# Design review: a two-helix minibinder against an enterobacterial single-stranded DNA-binding protein

The target is the single-stranded DNA-binding protein from Enterobacterales, possibly one domain of it.

Target sequence: MNKTHPNKEIYMSNAFHFSGRLSLTPSMKPGDKVLKFTLLRNEPGRRGEEGGQREMKTISIQFTAFGQTAEQIAKHCRKGDQLIIDSHIENNNYTDANQNQVYGFSFIVDKFEFGAPGSEKRQELESRQQQ

Starting binder: MSLRERIREILQLMRRLRQMIRQFEEQGRNAQSEDVREHAREQANFLRPILRYARRALREARRALQ

Computed backbone of the complex, before any changes:
Amino acid sequence: MNKTHPNKEIYMSNAFHFSGRLSLTPSMKPGDKVLKFTLLRNEPGRRGEEGGQREMKTISIQFTAFGQTAEQIAKHCRKGDQLIIDSHIENNNYTDANQNQVYGFSFIVDKFEFGAPGSEKRQELESRQQQ
Amino acid sequence: MSLRERIREILQLMRRLRQMIRQFEEQGRNAQSEDVREHAREQANFLRPILRYARRALREARRALQ
């Protein structure tokens, strides 16, 4: 009675390109194969009213990385560092404890590049140079 | 990759995002559990800025093409 869902991942174009800065220093427990991390990106607020910009439009996206990609991100990155991500979206549906079907999704990292270091990492690098 | 290929990718992403938003909006109205309805509304709200970001990326790519 069960079924394999015939989902054609035919679209190489499910690609989502995004860059942003890490909200927290990523970390993985020993043995983990999966890393979840969040990137933040501010978009310019524009309202015809220049005076009250405060309300920057922040995009906050959690990404999921596996394997060596996850390990490299966790090993090398700190809060505030920029990452440039190529990702795709996968469904992540589940049944909760009350037997309700819940629709979900994940952004999965396919490739990444390091971008600009954040202030925390920059200070660390400068401290090492004094020796 | 070419600008035309980039534009095609963005259009396909936008189609997927709109479909996902629609699905969450429907679940936000019709799910039996209030917790599930609230979750679905939160996910739709989360996705809308991403769709707007993709829309801007599309405009930029089209402008660069001509």

All structures and binding effects below were computed, not measured; plausible as they are, they remain predictions.

## 1. R6→L, L13→A, F24→V

Here R6→L, L13→A and F24→V, all on the binder's helix 1, are examined together. Binding to the target was predicted to be greatly diminished, so the starting design remained the working design. In it, R6 lay against target H17, L13 against target F16, and F24 against target Y103 and F105. The mutant had no reliable modelled placement, so its new contacts are unknown. A likely factor is that alanine and valine offer less nonpolar surface to those aromatic rings.

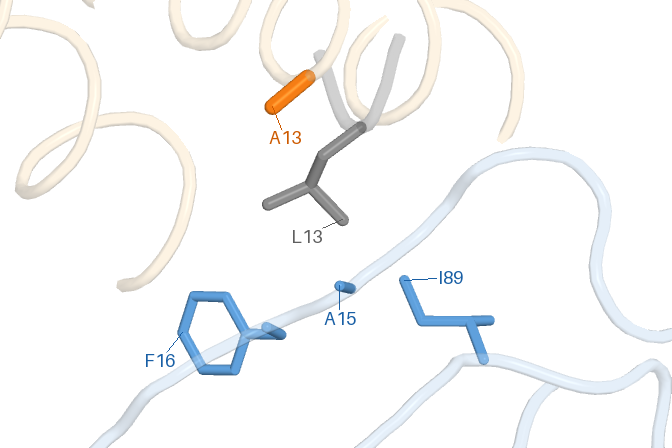
L13→A on the binder, with the old side chain gray, the new one orange and target A15, F16 and I89 blue. Each close-up shows one of several predicted models, with close polar atoms joined by dashes; the text goes by what most predictions agree on, which may be fewer bonds.

## 2. R16→E, L17→R, Q23→D

Against the target, the mutant carrying R16→E, L17→R and Q23→D on helix 1 was predicted to perform far worse than the working design, which was kept. Before the edits, R16 rested on target I89 and hydrogen-bonded to target N91, L17 touched I89 lightly, and Q23 lay against target Y103. No dependable placement came out of the model. Putting a charged arginine at position 17, beside nonpolar I89, may have contributed.

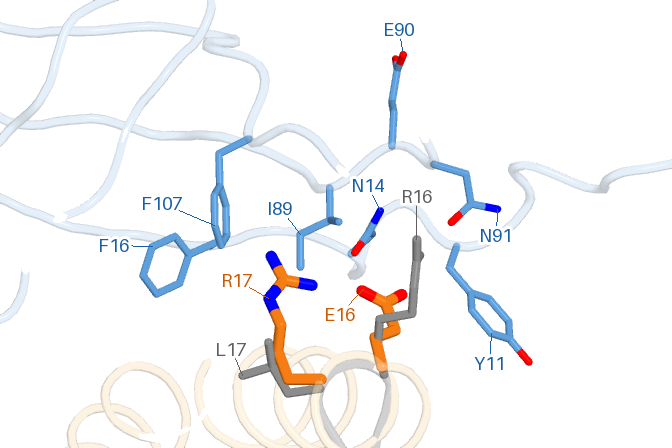
R16→E and L17→R laid onto the earlier design's pose, near target Y11, N14, F16, I89, E90, N91 and F107.

## 3. E9→L, L13→M, I50→F

For binding to the target, E9→L and L13→M on helix 1 with I50→F on helix 2 were predicted to be strongly detrimental as a set, and none was carried forward. E9 had made slight contact with target S13 and A15, L13 had covered F16, and I50 had packed among target F16, I61 and F107. The mutant's own contacts could not be modelled with confidence. Phenylalanine is bulkier than isoleucine and may fit poorly among those three residues.

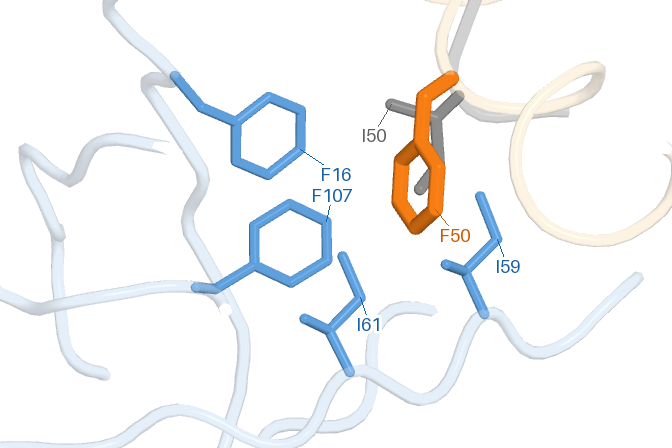
I50→F on the binder, with target F16, I59, I61 and F107.

## 4. Q12→F, Q23→Y, Q27→Y, H39→T

Q12→F, Q23→Y and Q27→Y on helix 1, combined with H39→T on helix 2, were predicted to be very unfavorable for binding, and the working design stood. There, Q12 met target S13 and Q23 met target Y103. The Q27 side chain hydrogen-bonded to the backbone of target Q101 while also resting on Y103. H39 contacted target V102 and hydrogen-bonded to the backbone of Y103. The mutant had no trustworthy placement. The changed side-chain sizes may have disturbed these polar contacts, but the four edits cannot be separated.

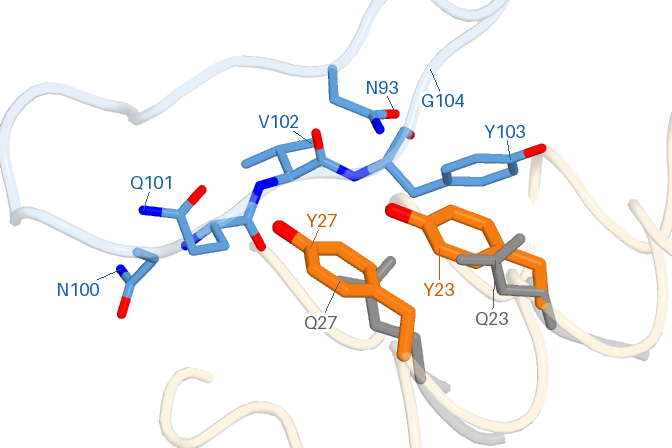
Q23→Y and Q27→Y laid onto the earlier design's pose, near target N93, N100, Q101, V102, Y103 and G104.

## 5. L13→I, R16→K, F46→Q, A54→V

Here L13→I and R16→K on helix 1 are examined with F46→Q and A54→V on helix 2. Binding was predicted to be greatly enhanced, and this mutant became the working design. I13 kept target F16 and added N14 and I89. K16 kept I89 but lost the hydrogen bond to N91. Q46 touched target S60 and F105 only lightly, where F46 had packed firmly on F105. V54 reached F16, which A54 had not. The extra nonpolar contact around F16 may have outweighed the losses, though no single edit can claim the gain.

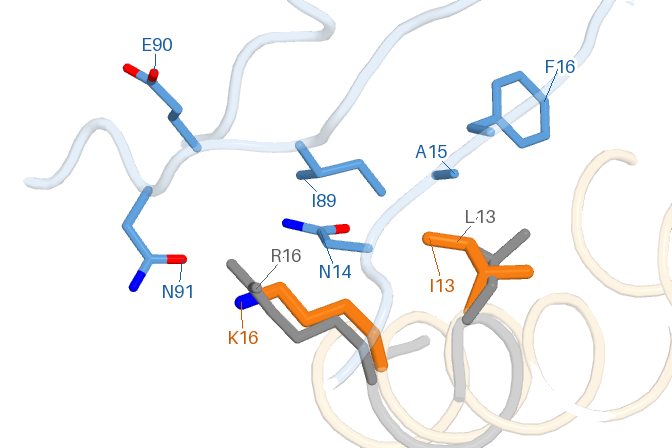
L13→I and R16→K on the binder, with target N14, A15, F16, I89, E90 and N91.

## 6. I13→T, F24→I, R52→E

Against the target, the mutant with I13→T and F24→I on helix 1 and R52→E on helix 2 was predicted to perform worse than the working design, which was retained. T13 kept F16 and gained a hydrogen bond to the backbone of target A15, but lost N14 and I89. I24 kept Y103 and lost F105. E52 formed a salt bridge with target R46, where R52 had only brushed P44. Elsewhere, L17 gained I89 and L47 gained F107. Threonine's smaller nonpolar surface may have cost more than the new polar contacts returned.

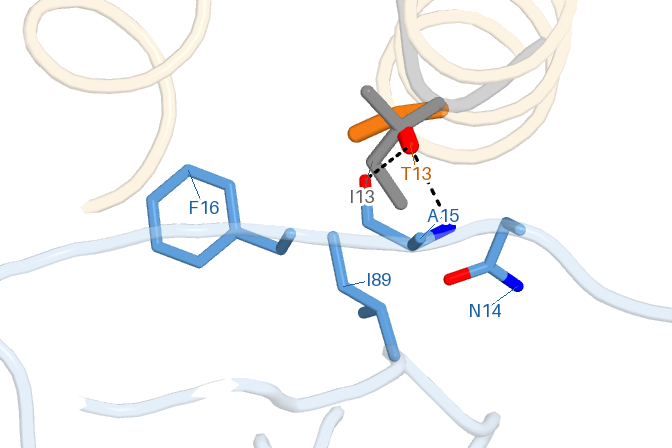
I13→T on the binder, with target N14, A15, F16 and I89.

## 7. E9→L, Q23→D, I50→L

For binding to the target, E9→L and Q23→D on helix 1 plus I50→L on helix 2 were predicted to be strongly detrimental, and the working design was unchanged. In that design E9 hydrogen-bonded to target H17, Q23 lay on Y103, and I50 packed among F16, I61 and F107. The model gave no reliable placement for the mutant. One plausible contributor is that leucine's side chain cannot form the hydrogen bond E9 made.

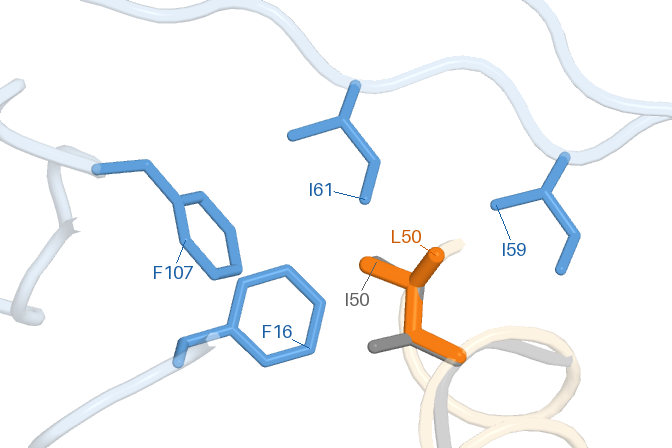
I50→L laid onto the earlier design's pose, near target F16, I59, I61 and F107.

## 8. E9→K, L17→A, Q46→N

E9→K and L17→A on helix 1, with Q46→N on helix 2, were predicted to be very unfavorable for binding, and none was kept. E9 had hydrogen-bonded to target H17, while L17 had touched I89 lightly and Q46 had touched S60 and F105 lightly. The mutant's contacts could not be placed with confidence. Lysine reverses the charge facing H17, which may have hurt, but the other edits could also have mattered.

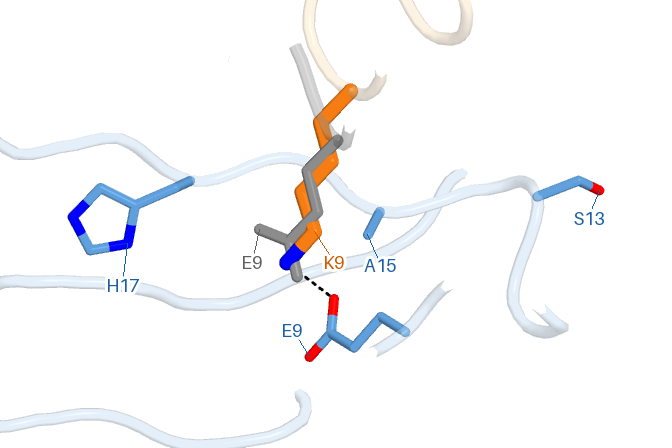
E9→K on the binder, with target E9, S13, A15 and H17.

## 9. R15→G, F24→W, Q27→S, R56→Q

Here R15→G, F24→W and Q27→S on helix 1 are examined with R56→Q on helix 2. Binding was predicted to be greatly diminished, leaving the working design in place. R15 had no steady target contact. F24 covered Y103 and F105, and Q27 hydrogen-bonded to the backbone of Q101 while resting on Y103. R56 formed a salt bridge with target E43 and a hydrogen bond to the backbone of P44. The mutant had no dependable placement. Uncharged glutamine cannot replace that salt bridge, a possible part of the loss.

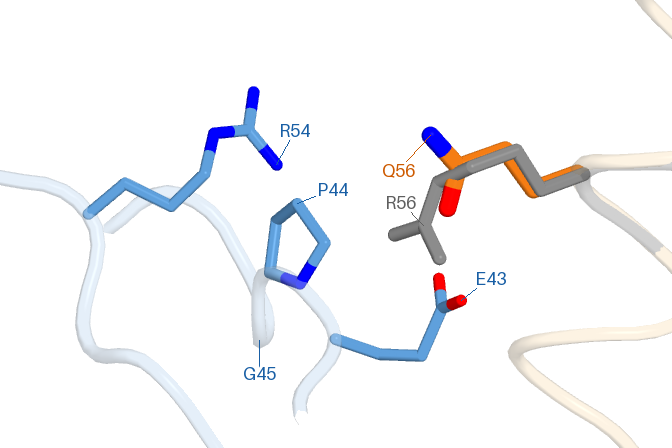
R56→Q laid onto the earlier design's pose, near target E43, P44, G45 and R54.

## 10. K16→N, Q23→L, L47→T, R56→M

Against the target, the mutant with K16→N and Q23→L on helix 1 and L47→T and R56→M on helix 2 was predicted to perform far worse than the working design, which was kept. Its contacts could be read. N16 left I89 for target I10 and Y11, including a hydrogen bond to the backbone of Y11. L23 held Y103 and added K8. T47 lost F105, and M56 lost both E43 and P44. Q19 gained I10, while Q12 lost S13 and Y53 lost F16. The loss of nonpolar surface at 47 and of charge at 56 probably contributed.

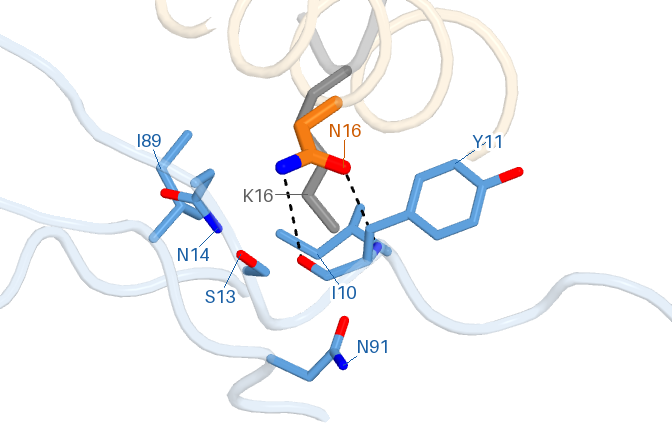
K16→N on the binder, with target I10, Y11, S13, N14, I89 and N91.

## 11. F24→I, Q27→N, A31→S

For binding to the target, F24→I and Q27→N on helix 1 and A31→S in the loop between helices were predicted to be beneficial together, and this mutant became the working design. I24 kept Y103 and exchanged F105 for G104. N27 kept its hydrogen bond to the backbone of Q101 and its contact with Y103, and added a hydrogen bond to the backbone of Y103. Residue 31 had no steady target contact before or after. Elsewhere, M20 gained N91, and Q43 gained G104 and a hydrogen bond to the backbone of F105; Q12 lost S13. The added polar contacts may explain the improvement.

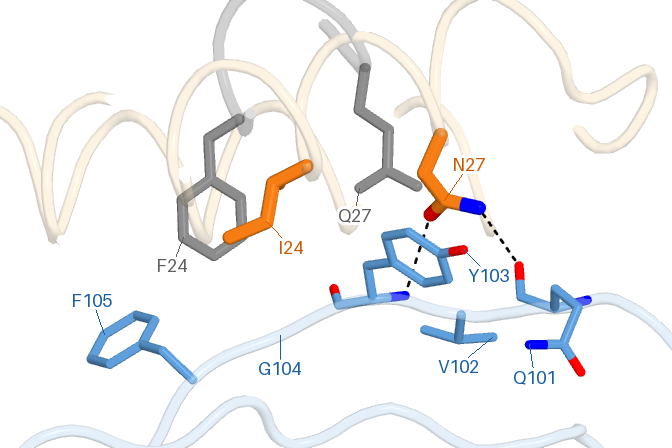
F24→I and Q27→N on the binder, with target Q101, V102, Y103, G104 and F105.

## 12. E5→D, K16→Y, V36→I, R59→L

E5→D and K16→Y on helix 1, with V36→I and R59→L on helix 2, were predicted to be very unfavorable for binding, and the working design stayed. Y16 kept K16's contacts with N14 and I89, and I36 kept V36's contact with target N100. Positions 5 and 59 had no steady target contact before or after. L17 gained I89 and R56 gained P44, while I24 and Q43 lost G104 and N27 lost its hydrogen bond to the backbone of Y103. These modest shifts do not clearly explain so large a drop.

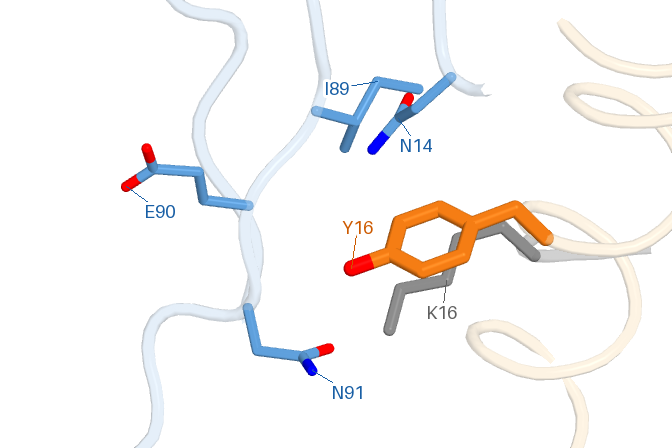
K16→Y on the binder, with target N14, I89, E90 and N91.

## 13. Q43→D, I50→V, R52→Y, R59→E

Here Q43→D, I50→V, R52→Y and R59→E, all on helix 2, are examined. Binding was predicted to be greatly diminished, and no edit was adopted. Q43 had contacted G104 and F105 and hydrogen-bonded to the backbone of F105. I50 had packed among F16, I61 and F107. R52 sat near the like charge of target K57, and R59 had no steady contact. The mutant could not be placed reliably. Valine's smaller nonpolar surface at position 50 may have contributed.

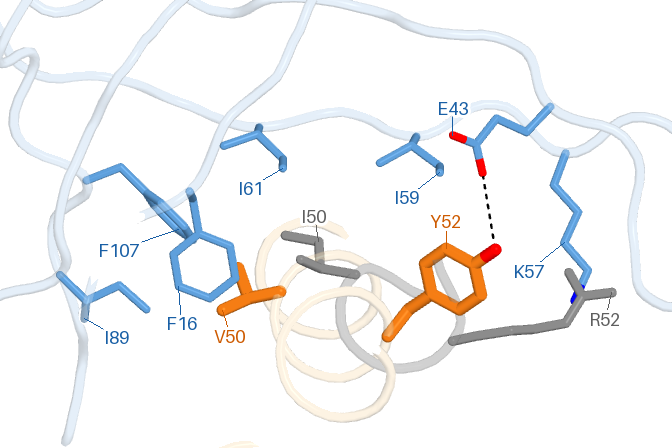
I50→V and R52→Y on the binder, with target F16, E43, K57, I59, I61, I89 and F107.

## 14. E9→M, M20→R, V36→S

Against the target, the mutant with E9→M and M20→R on helix 1 and V36→S on helix 2 was predicted to perform far worse than the working design, which was retained. E9 had hydrogen-bonded to H17, M20 had covered I89, N91 and F105, and V36 had rested on N100. No trustworthy placement was modelled for the mutant. Arginine's charge probably suits nonpolar I89 and F105 less well than methionine does.

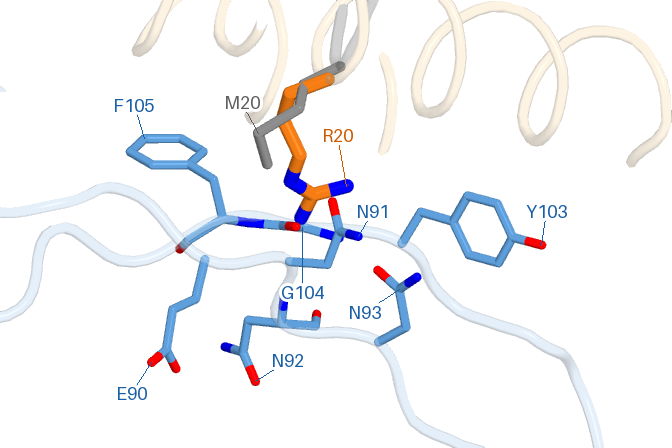
M20→R laid onto the earlier design's pose, near target E90, N91, N92, N93, Y103, G104 and F105.

## 15. E5→Q, Y53→F, R59→W

For binding to the target, E5→Q on helix 1 with Y53→F and R59→W on helix 2 were predicted to be roughly neutral, and the working design was left as it was. F53 kept every contact of Y53: target F16, F18, R41, E43 and I59. Positions 5 and 59 had no steady target contact before or after. The aromatic ring, which both residues share, seems to matter more at position 53 than tyrosine's hydroxyl.

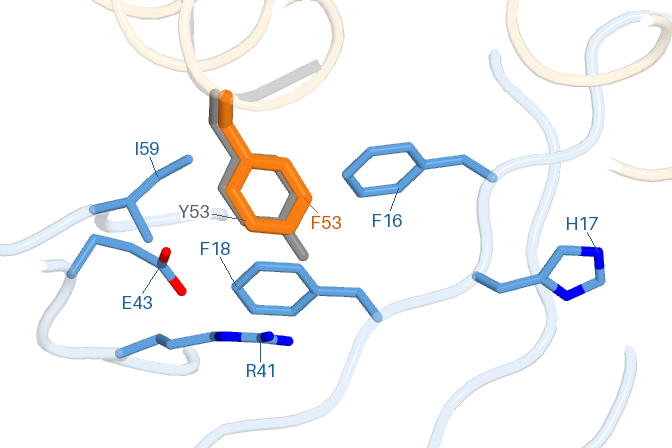
Y53→F on the binder, with target F16, H17, F18, R41, E43 and I59.

## 16. E9→G, I13→A, I24→E, I50→L

E9→G, I13→A and I24→E on helix 1, with I50→L on helix 2, were predicted to be very unfavorable for binding, and none was carried forward. The working design had E9 hydrogen-bonded to H17, I13 on N14, F16 and I89, I24 on Y103 and G104, and I50 among F16, I61 and F107. The mutant had no dependable placement. Alanine's small side chain would cover less of F16 and I89, a plausible part of the loss.

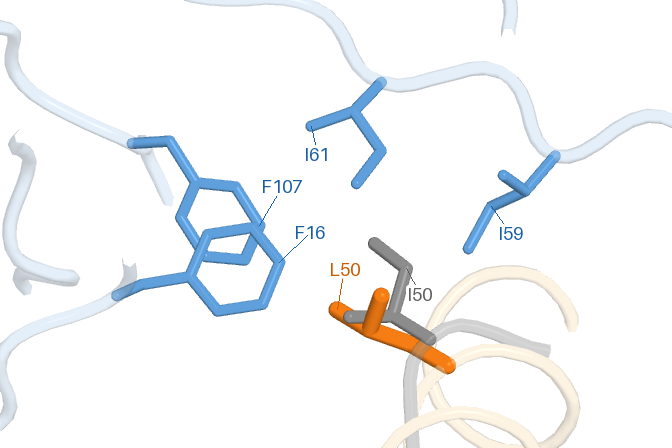
I50→L laid onto the earlier design's pose, near target F16, I59, I61 and F107.

## 17. L17→K, M20→K, R63→K

Here L17→K and M20→K on helix 1 are examined with R63→K on helix 2. Binding was predicted to be greatly diminished, and the working design was kept. L17 had touched I89 and F107 lightly, and M20 had covered I89, N91 and F105. R63 had no steady target contact, and its edit preserved the positive charge. The model found no reliable placement. Two new charges beside nonpolar target residues are a likely cause.

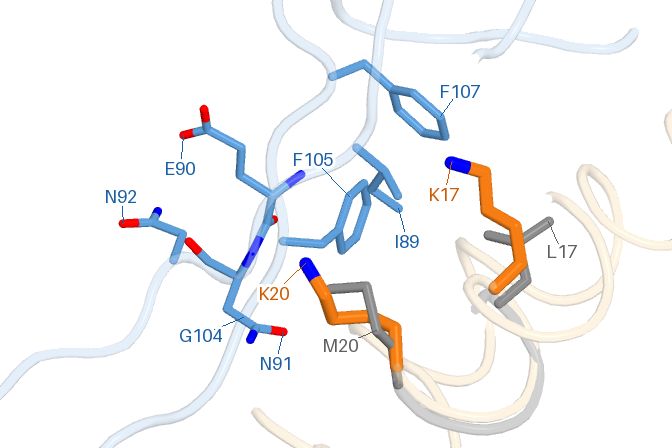
L17→K and M20→K laid onto the earlier design's pose, near target I89, E90, N91, N92, G104, F105 and F107.

## The best design

The best design overall was mutant 11, which combines the edits of mutants 5 and 11 and was predicted to bind far better than the start.

Final binder: MSLRERIREILQIMRKLRQMIRQIEENGRNSQSEDVREHAREQANQLRPILRYVRRALREARRALQ

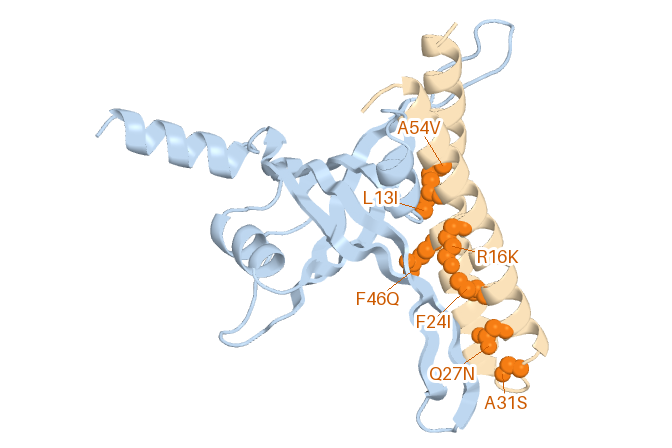
The whole final complex, with the target pale blue, the binder pale orange and the side chains that differ from the start as orange spheres.

## What this target wants from a binder

The predictions favor a nonpolar core against target F16, I61, I89, F105 and F107, supplied by binder positions 13, 20, 47, 50 and 54. Isoleucine suits position 13: alanine, methionine and threonine there all appeared in losing sets. At 50, phenylalanine, leucine and valine did too, so isoleucine is the safer choice. Keep methionine at 20 and avoid charge at 17 and 20. Position 53 wants an aromatic ring; tyrosine and phenylalanine look interchangeable.

Around that core, polar side chains should meet the target's strand from Q101 to F105. Asparagine at 27, histidine at 39 and glutamine at 43 all hydrogen-bond to its backbone in the final model, and glutamine at 23 rests on Y103. Glutamate at 9 pairs with H17, and every replacement tried there came in a losing set. At 16, lysine is favored over glutamate, asparagine and tyrosine, though the tyrosine result is unexplained by contacts. Isoleucine at 24 appeared in both a losing and a winning set, so its value depends on its companions or remains unclear.

Nearly all these edits were tested in groups, so each preference is provisional. Testing them singly would show which ones truly matter.